# Mutating a minibinder against an Armatimonadota cupin

Target, a cupin from Armatimonadota: MDAKAYCWTDVEEDSPIALLTRRKIQGEQILLANVRLTEGCHVALHQHVSEQMAILVTGHVRWTIGADGDPAQYQLEMRGGEVLHLPSLIWHGVDALADTHFIDVLSPPGAMGVDSQKS

Starting binder, 89 residues: NNNAYAYADGESYAKMLKTKIYKKAFKEILEAAEKEGFDEEDAKEAKELAEEMSAEESEAFFEAHEEEISKPGANVKIAKEMLEYLKSR

This is the structural model for those sequences.
Amino acid sequence: MDAKAYCWTDVEEDSPIALLTRRKIQGEQILLANVRLTEGCHVALHQHVSEQMAILVTGHVRWTIGADGDPAQYQLEMRGGEVLHLPSLIWHGVDALADTHFIDVLSPPGAMGVDSQKS
Amino acid sequence: NNNAYAYADGESYAKMLKTKIYKKAFKEILEAAEKEGFDEEDAKEAKELAEEMSAEESEAFFEAHEEEISKPGANVKIAKEMLEYLKSR
Repeated sequence: MDAKAYCWTDVEEDSPIALLTRRKIQGEQILLANVRLTEGCHVALHQHVSEQMAILVTGHVRWTIGADGDPAQYQLEMRGGEVLHLPSLIWHGVDALADTHFIDVLSPPGAMGVDSQKS
Repeated sequence: NNNAYAYADGESYAKMLKTKIYKKAFKEILEAAEKEGFDEEDAKEAKELAEEMSAEESEAFFEAHEEEISKPGANVKIAKEMLEYLKSR
């Protein structure tokens, strides 16, 4: 297998839910997603097997961490320059409080929660 | 590096890592399902069978069930499907 260079503008963009666009680059062990949320975007609570680093490049969000009904559930706000580590199978959701740009890193590659939230 | 076998090629190493991750995920889902009423002996059987899963078997299960796994309220159903899958292979 050889090295491959990408340019984000050459990568297909989709919109799995309202107010969210995404471009994905997938390796064998890592999925890289370039994600943009418009203010008011709501990503419902979900989990996935893949471990995730959510790198907030610019913007402002509120995360919900933990399952509904779990007394340990909590919220936290993040702004540009911050990173959230999401362990495998941790319940999480996010609300965009401003236009927001994430770079998400998932390992192993797999579905992101928004794929099951299409309508 | 751990050993020469672990670094034989990048695909083999990636498959080994996925297998470890998916086996851990099987156990975590089964434990969550037990808290929601899934039978403890069935969960124990499923955990034991999962130790022998190949990378391909674990990936196939998670790809087929990613949507259900991602949503609340399905842990017991997924645990039953896990046990059935493990017994049928």

The site lay mostly on target loops. The binder's first helix rested against the target's Glu28, Gln29, Val49, Leu89 and Pro108, while its third helix and the following loop reached Gln47, Val49, Trp91, Ala111 and the helical Ser116. Every structure and outcome here was computed, and none was measured in an experiment. Each design was made from, and compared with, the best one so far, called the working design.

## Ile21Asp

Ile21, in the binder's first helix, lay against the target's Pro108. With aspartate there, the binder was predicted to be far looser. No reliable bound arrangement emerged, probably because a charged carboxylate is costly to shield from water beside a nonpolar proline ring. Ile21 stayed.

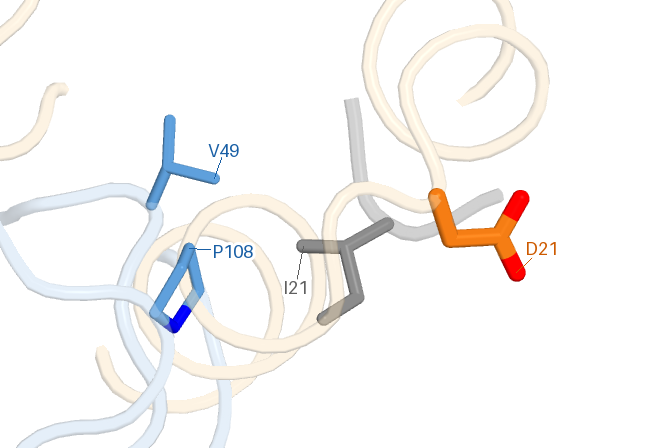
Ile21Asp overlaid on the earlier pose near Val49 and Pro108, with the old side chain gray, the new one orange and target residues blue. Dashes in these pictures mark polar contacts in a single prediction; the text follows the consensus of the predictions, so the two can differ.

## Glu28Lys

The binder's Glu28, in the same helix, touched the target's Leu89. Reversing its charge strengthened predicted binding. Lysine kept that contact and added a hydrogen bond to the backbone of target Ser88, while binder Asn75 gained one to target Gln47. Unlike glutamate, lysine can donate to a backbone carbonyl, which may explain the gain. This became the working design.

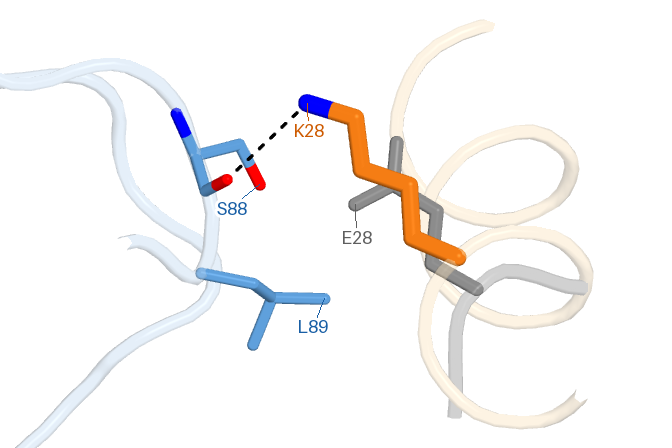
Glu28Lys beside the target's Ser88 and Leu89.

## Glu11Met

Glu11, early in the first helix, only grazed the target's Glu28. Computed binding was essentially unaltered by methionine. The new side chain found no lasting contact, suggesting that this position lay too far out to matter much. The mutation was not kept.

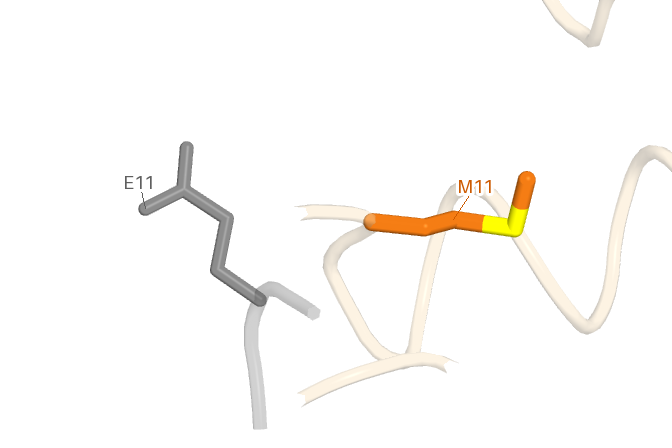
Glu11Met, with the old binder overlaid on the new pose and no target residue near enough to draw.

## Ala55Lys, Phe62Met, Glu67Lys and Ser70Gly

All four positions lay in the third helix. Ala55 had no regular target contact, Phe62 leaned on target Val49, and Glu67 on target Ser116. Ser70 hydrogen-bonded to Ser116 and, backbone to backbone, to target Gln47.

Together the mutations were a probable severe impairment, and the complex could not be modelled with confidence. Glycine removes a hydroxyl and tends to loosen helices, but no single mutation could be blamed. The set was discarded.

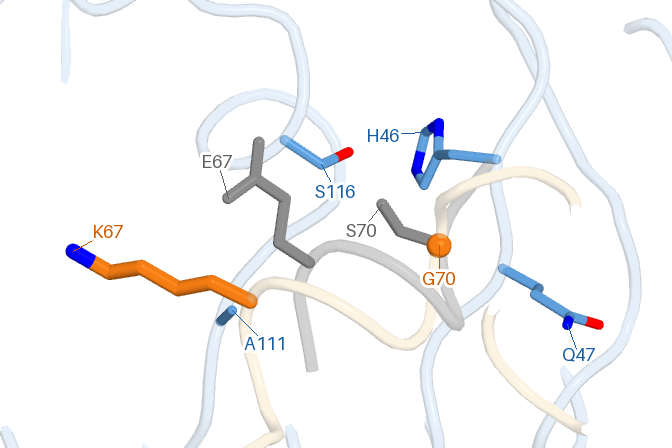
Ser70Gly and Glu67Lys near the target's His46, Gln47, Ala111 and Ser116.

## Ser70Asn

Here Ser70, the binder's link to both Gln47 and Ser116, was changed alone. The variant was likely to bind much more loosely. Asparagine still hydrogen-bonded to both target residues and also touched target His46, but three other interactions disappeared: binder Glu66 with the Ala111 backbone, Glu67 with Ser116, and Asn75 with Gln47. The larger side chain may have nudged this end of the helix out of place. Serine was retained.

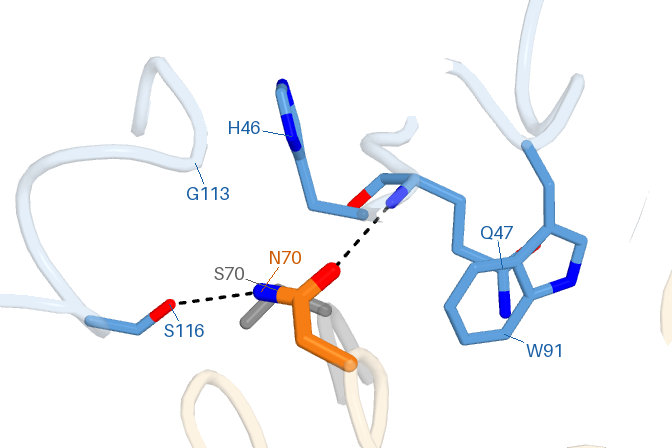
Ser70Asn among the target's His46, Gln47, Trp91, Gly113 and Ser116.

## Phe62Met

Phe62, which rested on the target's Val49, was next mutated by itself. The predicted effect was to strengthen binding. Methionine touched the same valine, so the contacts alone did not explain the gain, although a flexible chain may fit there more easily than a rigid ring. Met62 joined Lys28 in the working design, showing that a helpful mutation can be hidden in an unfavorable group.

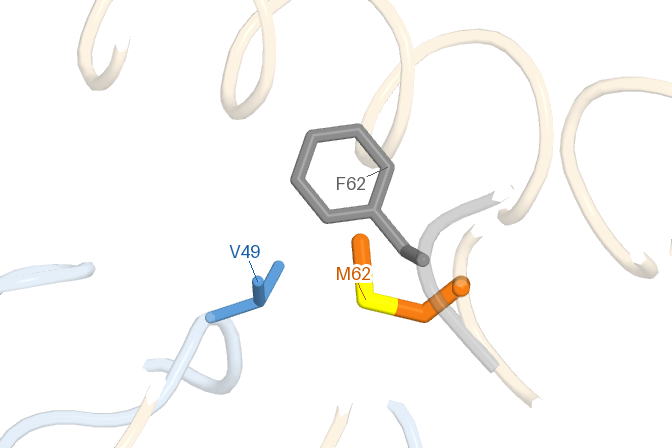
Phe62Met beside the target's Val49.

## Glu66Ala

Glu66, in the third helix, lay against the target's Ala111 and hydrogen-bonded to its backbone. Weaker binding was computed for alanine. It made no persistent target contact, presumably being too short to reach the loop and lacking a side-chain acceptor for a backbone NH. Glutamate stayed.

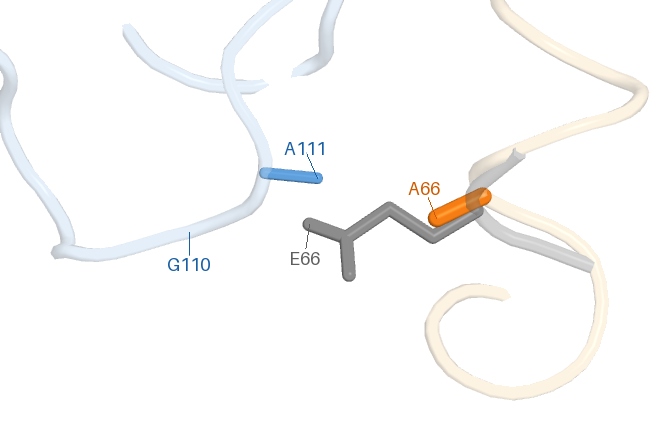
Glu66Ala near the target's Gly110 and Ala111.

## Ile78Val

Ile78, in the binder's fourth helix, had no regular contact with the target. Shortening it to valine probably made no difference to binding. Valine likewise stayed clear of the target, and the binder apparently tolerated losing one carbon here. The working design was unchanged.

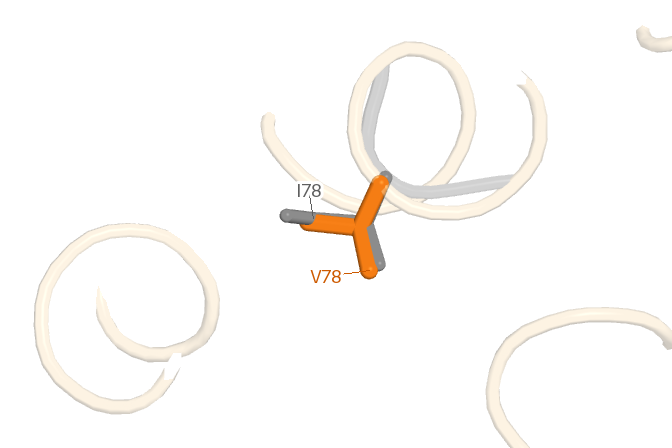
Ile78Val, with no target residue close enough to show.

## Leu17His

Leu17, in the first helix, brushed the target's Gln29. The histidine variant was predicted to be on par with the working design. Even that faint contact faded, so it had probably contributed little. Histidine was not adopted.

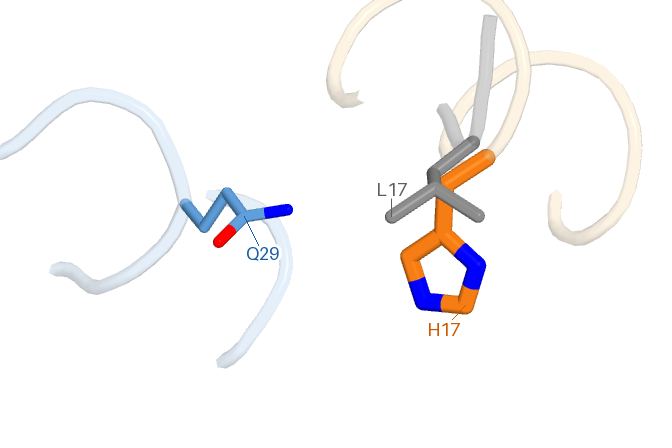
Leu17His near the target's Gln29.

## Ala14Asn, Ala25Val, Pro72Trp and Asn75Phe

In the first helix, Ala14 sat against the target's Glu28 and Gln29, and Ala25 against its Val49. Pro72, in a binder loop, touched target Trp91, and Asn75, in the fourth helix, hydrogen-bonded to target Gln47.

The combination greatly weakened predicted binding and left the binder's placement uncertain. Every replacement was larger, so crowding was a plausible cause, though it could not be traced to one position. None was kept.

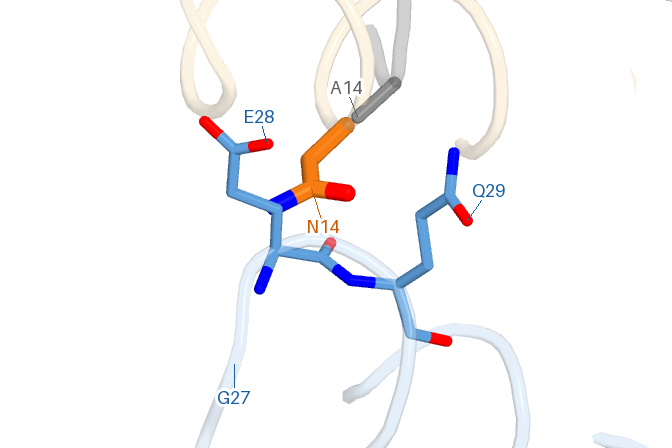
Ala14Asn overlaid on the earlier pose beside the target's Gly27, Glu28 and Gln29.

## Leu17Ile, Ile29Leu, Ala64Val and Asn75Gln

The binder's Leu17 skimmed target Gln29, its Ile29 in the first helix met target Leu89, and its Asn75 hydrogen-bonded to target Gln47. Ala64, in the third helix, had no regular target partner.

Tighter binding was computed for this set. Leu29 maintained the Leu89 contact, Ile17 and Val64 made no lasting ones, and Gln75 merely brushed Gln47 and Trp91. Binder Lys71 settled against Ser116, as it had in the starting design. Subtle repacking may have outweighed the lost hydrogen bond, but no mutation could be credited individually. All four entered the working design.

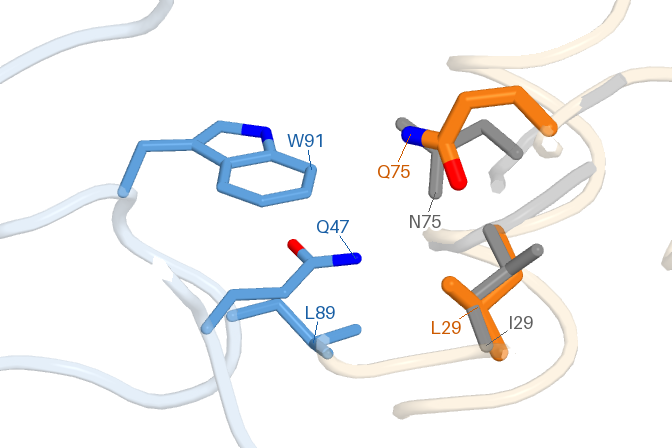
Asn75Gln and Ile29Leu near the target's Gln47, Leu89 and Trp91.

## Ala14Gly, Lys18Arg, Glu66Leu and Glu67Met

Binder Ala14 touched the target's Glu28 and Gln29, and Lys18, a helical turn later, its Pro108. The binder's Glu66 and Glu67 engaged Ala111 and Ser116, respectively.

These mutations amounted to a probable large impairment, with no dependable model of the complex. Leucine, like alanine before it, could not supply the hydrogen bond of Glu66, but the other three mutations may also have contributed. The set was dropped.

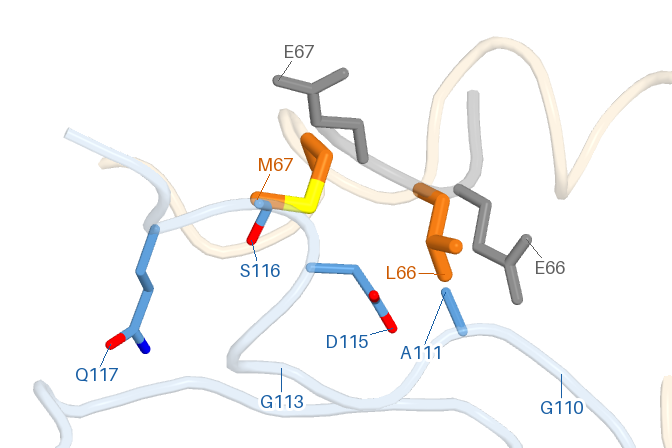
Glu66Leu and Glu67Met overlaid on the earlier pose near the target's Gly110, Ala111, Asp115 and Ser116.

## Leu29Phe

The binder's Leu29 nestled against the target's Leu89. With phenylalanine in its place, binding was expected to be far looser. The ring only grazed Leu89 and Gln47, and neighboring binder Lys28 lost its own contact with Leu89. The aromatic group was probably too bulky to sit where leucine and isoleucine had, and leucine stayed.

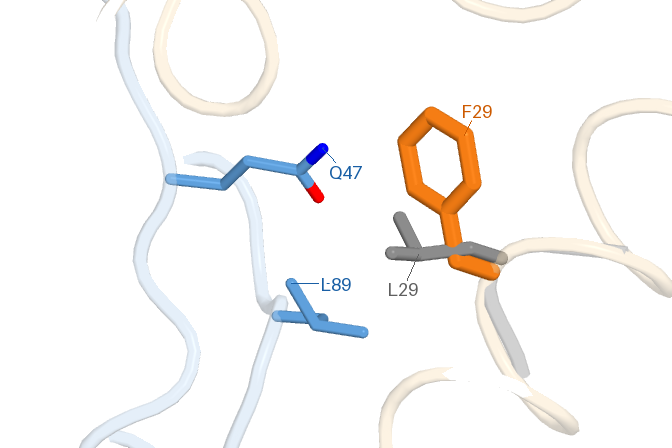
Leu29Phe beside the target's Gln47 and Leu89.

## Tyr22Trp

Tyr22, in the first helix, pressed on the target's Val49. Tryptophan sharply weakened binding in the prediction. No trustworthy pose was available to show why, but the double ring may have been too wide for a patch shared with binder Ala25 and Met62. Tyrosine was retained.

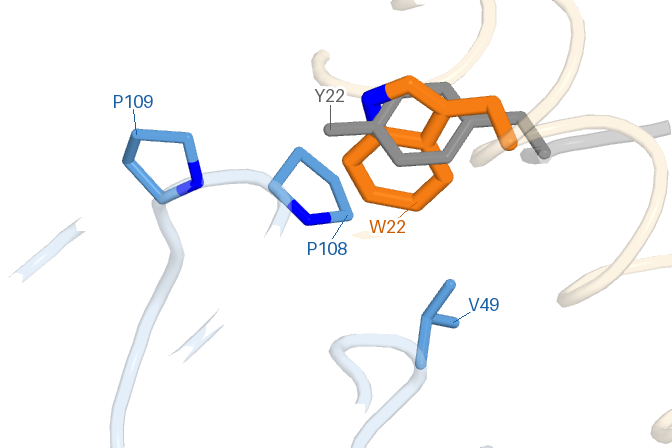
Tyr22Trp overlaid on the earlier pose near the target's Val49, Pro108 and Pro109.

## Ile21Val

Binder Ile21 still lay against the target's Pro108. Computed binding was about the same with valine, which preserved the contact. Considered alongside the aspartate variant, this suggested that nonpolar character mattered more here than exact length. The working design kept isoleucine.

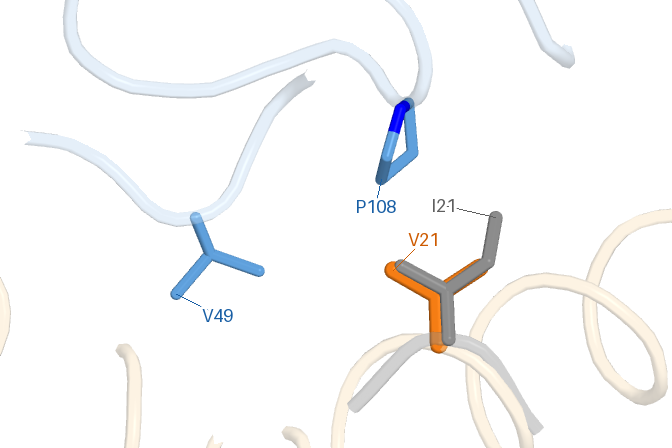
Ile21Val beside the target's Val49 and Pro108.

## Leu29Lys

The binder's Leu29, partner of target Leu89, was changed to lysine. This was a probable severe impairment, and no convincing bound arrangement was found. Lysine had suited adjacent position 28, but here it likely forced a charge into a snug nonpolar contact. The mutation was rejected.

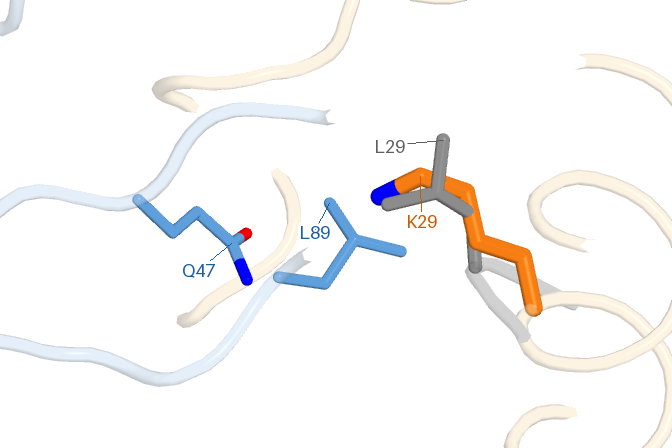
Leu29Lys near the target's Gln47 and Leu89.

## The final design

Best design overall: NNNAYAYADGESYAKMIKTKIYKKAFKKLLEAAEKEGFDEEDAKEAKELAEEMSAEESEAFMEVHEEEISKPGAQVKIAKEMLEYLKSR

It carried Leu17Ile, Glu28Lys, Ile29Leu, Phe62Met, Ala64Val and Asn75Gln. Its interface was modelled with confidence, and it was predicted to bind far better than the starting design. Lys28 still touched Leu89, although its hydrogen bond to Ser88 was absent from this model.

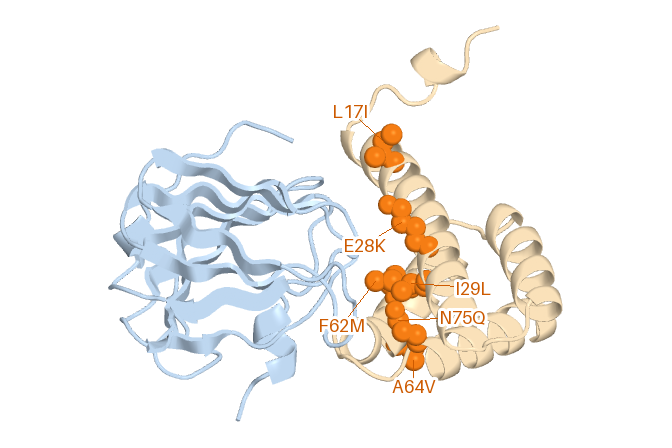
The final complex, with the target pale blue, the binder pale orange and side chains that differ from the start as orange spheres.

## What this target wants

The predictions favored closely sized nonpolar contacts on the target's loops. Pro108 suited isoleucine or valine at binder position 21, Leu89 suited leucine or isoleucine at 29 with lysine at 28, and Val49 suited tyrosine at 22 and methionine at 62. On the polar side, they favored Glu66 reaching the Ala111 backbone and a compact Ser70 between Gln47 and Ser116.

Binder Ala14, Lys18, Ala25, Glu67 and Pro72 also lined the interface, but were mutated only in groups, so their individual needs remained unresolved. Positions 11, 17 and 78 tolerated the substitutions tried. The predictions argued against aspartate at 21, lysine at 29, shortening Glu66, and added bulk at 22, 29 or 70.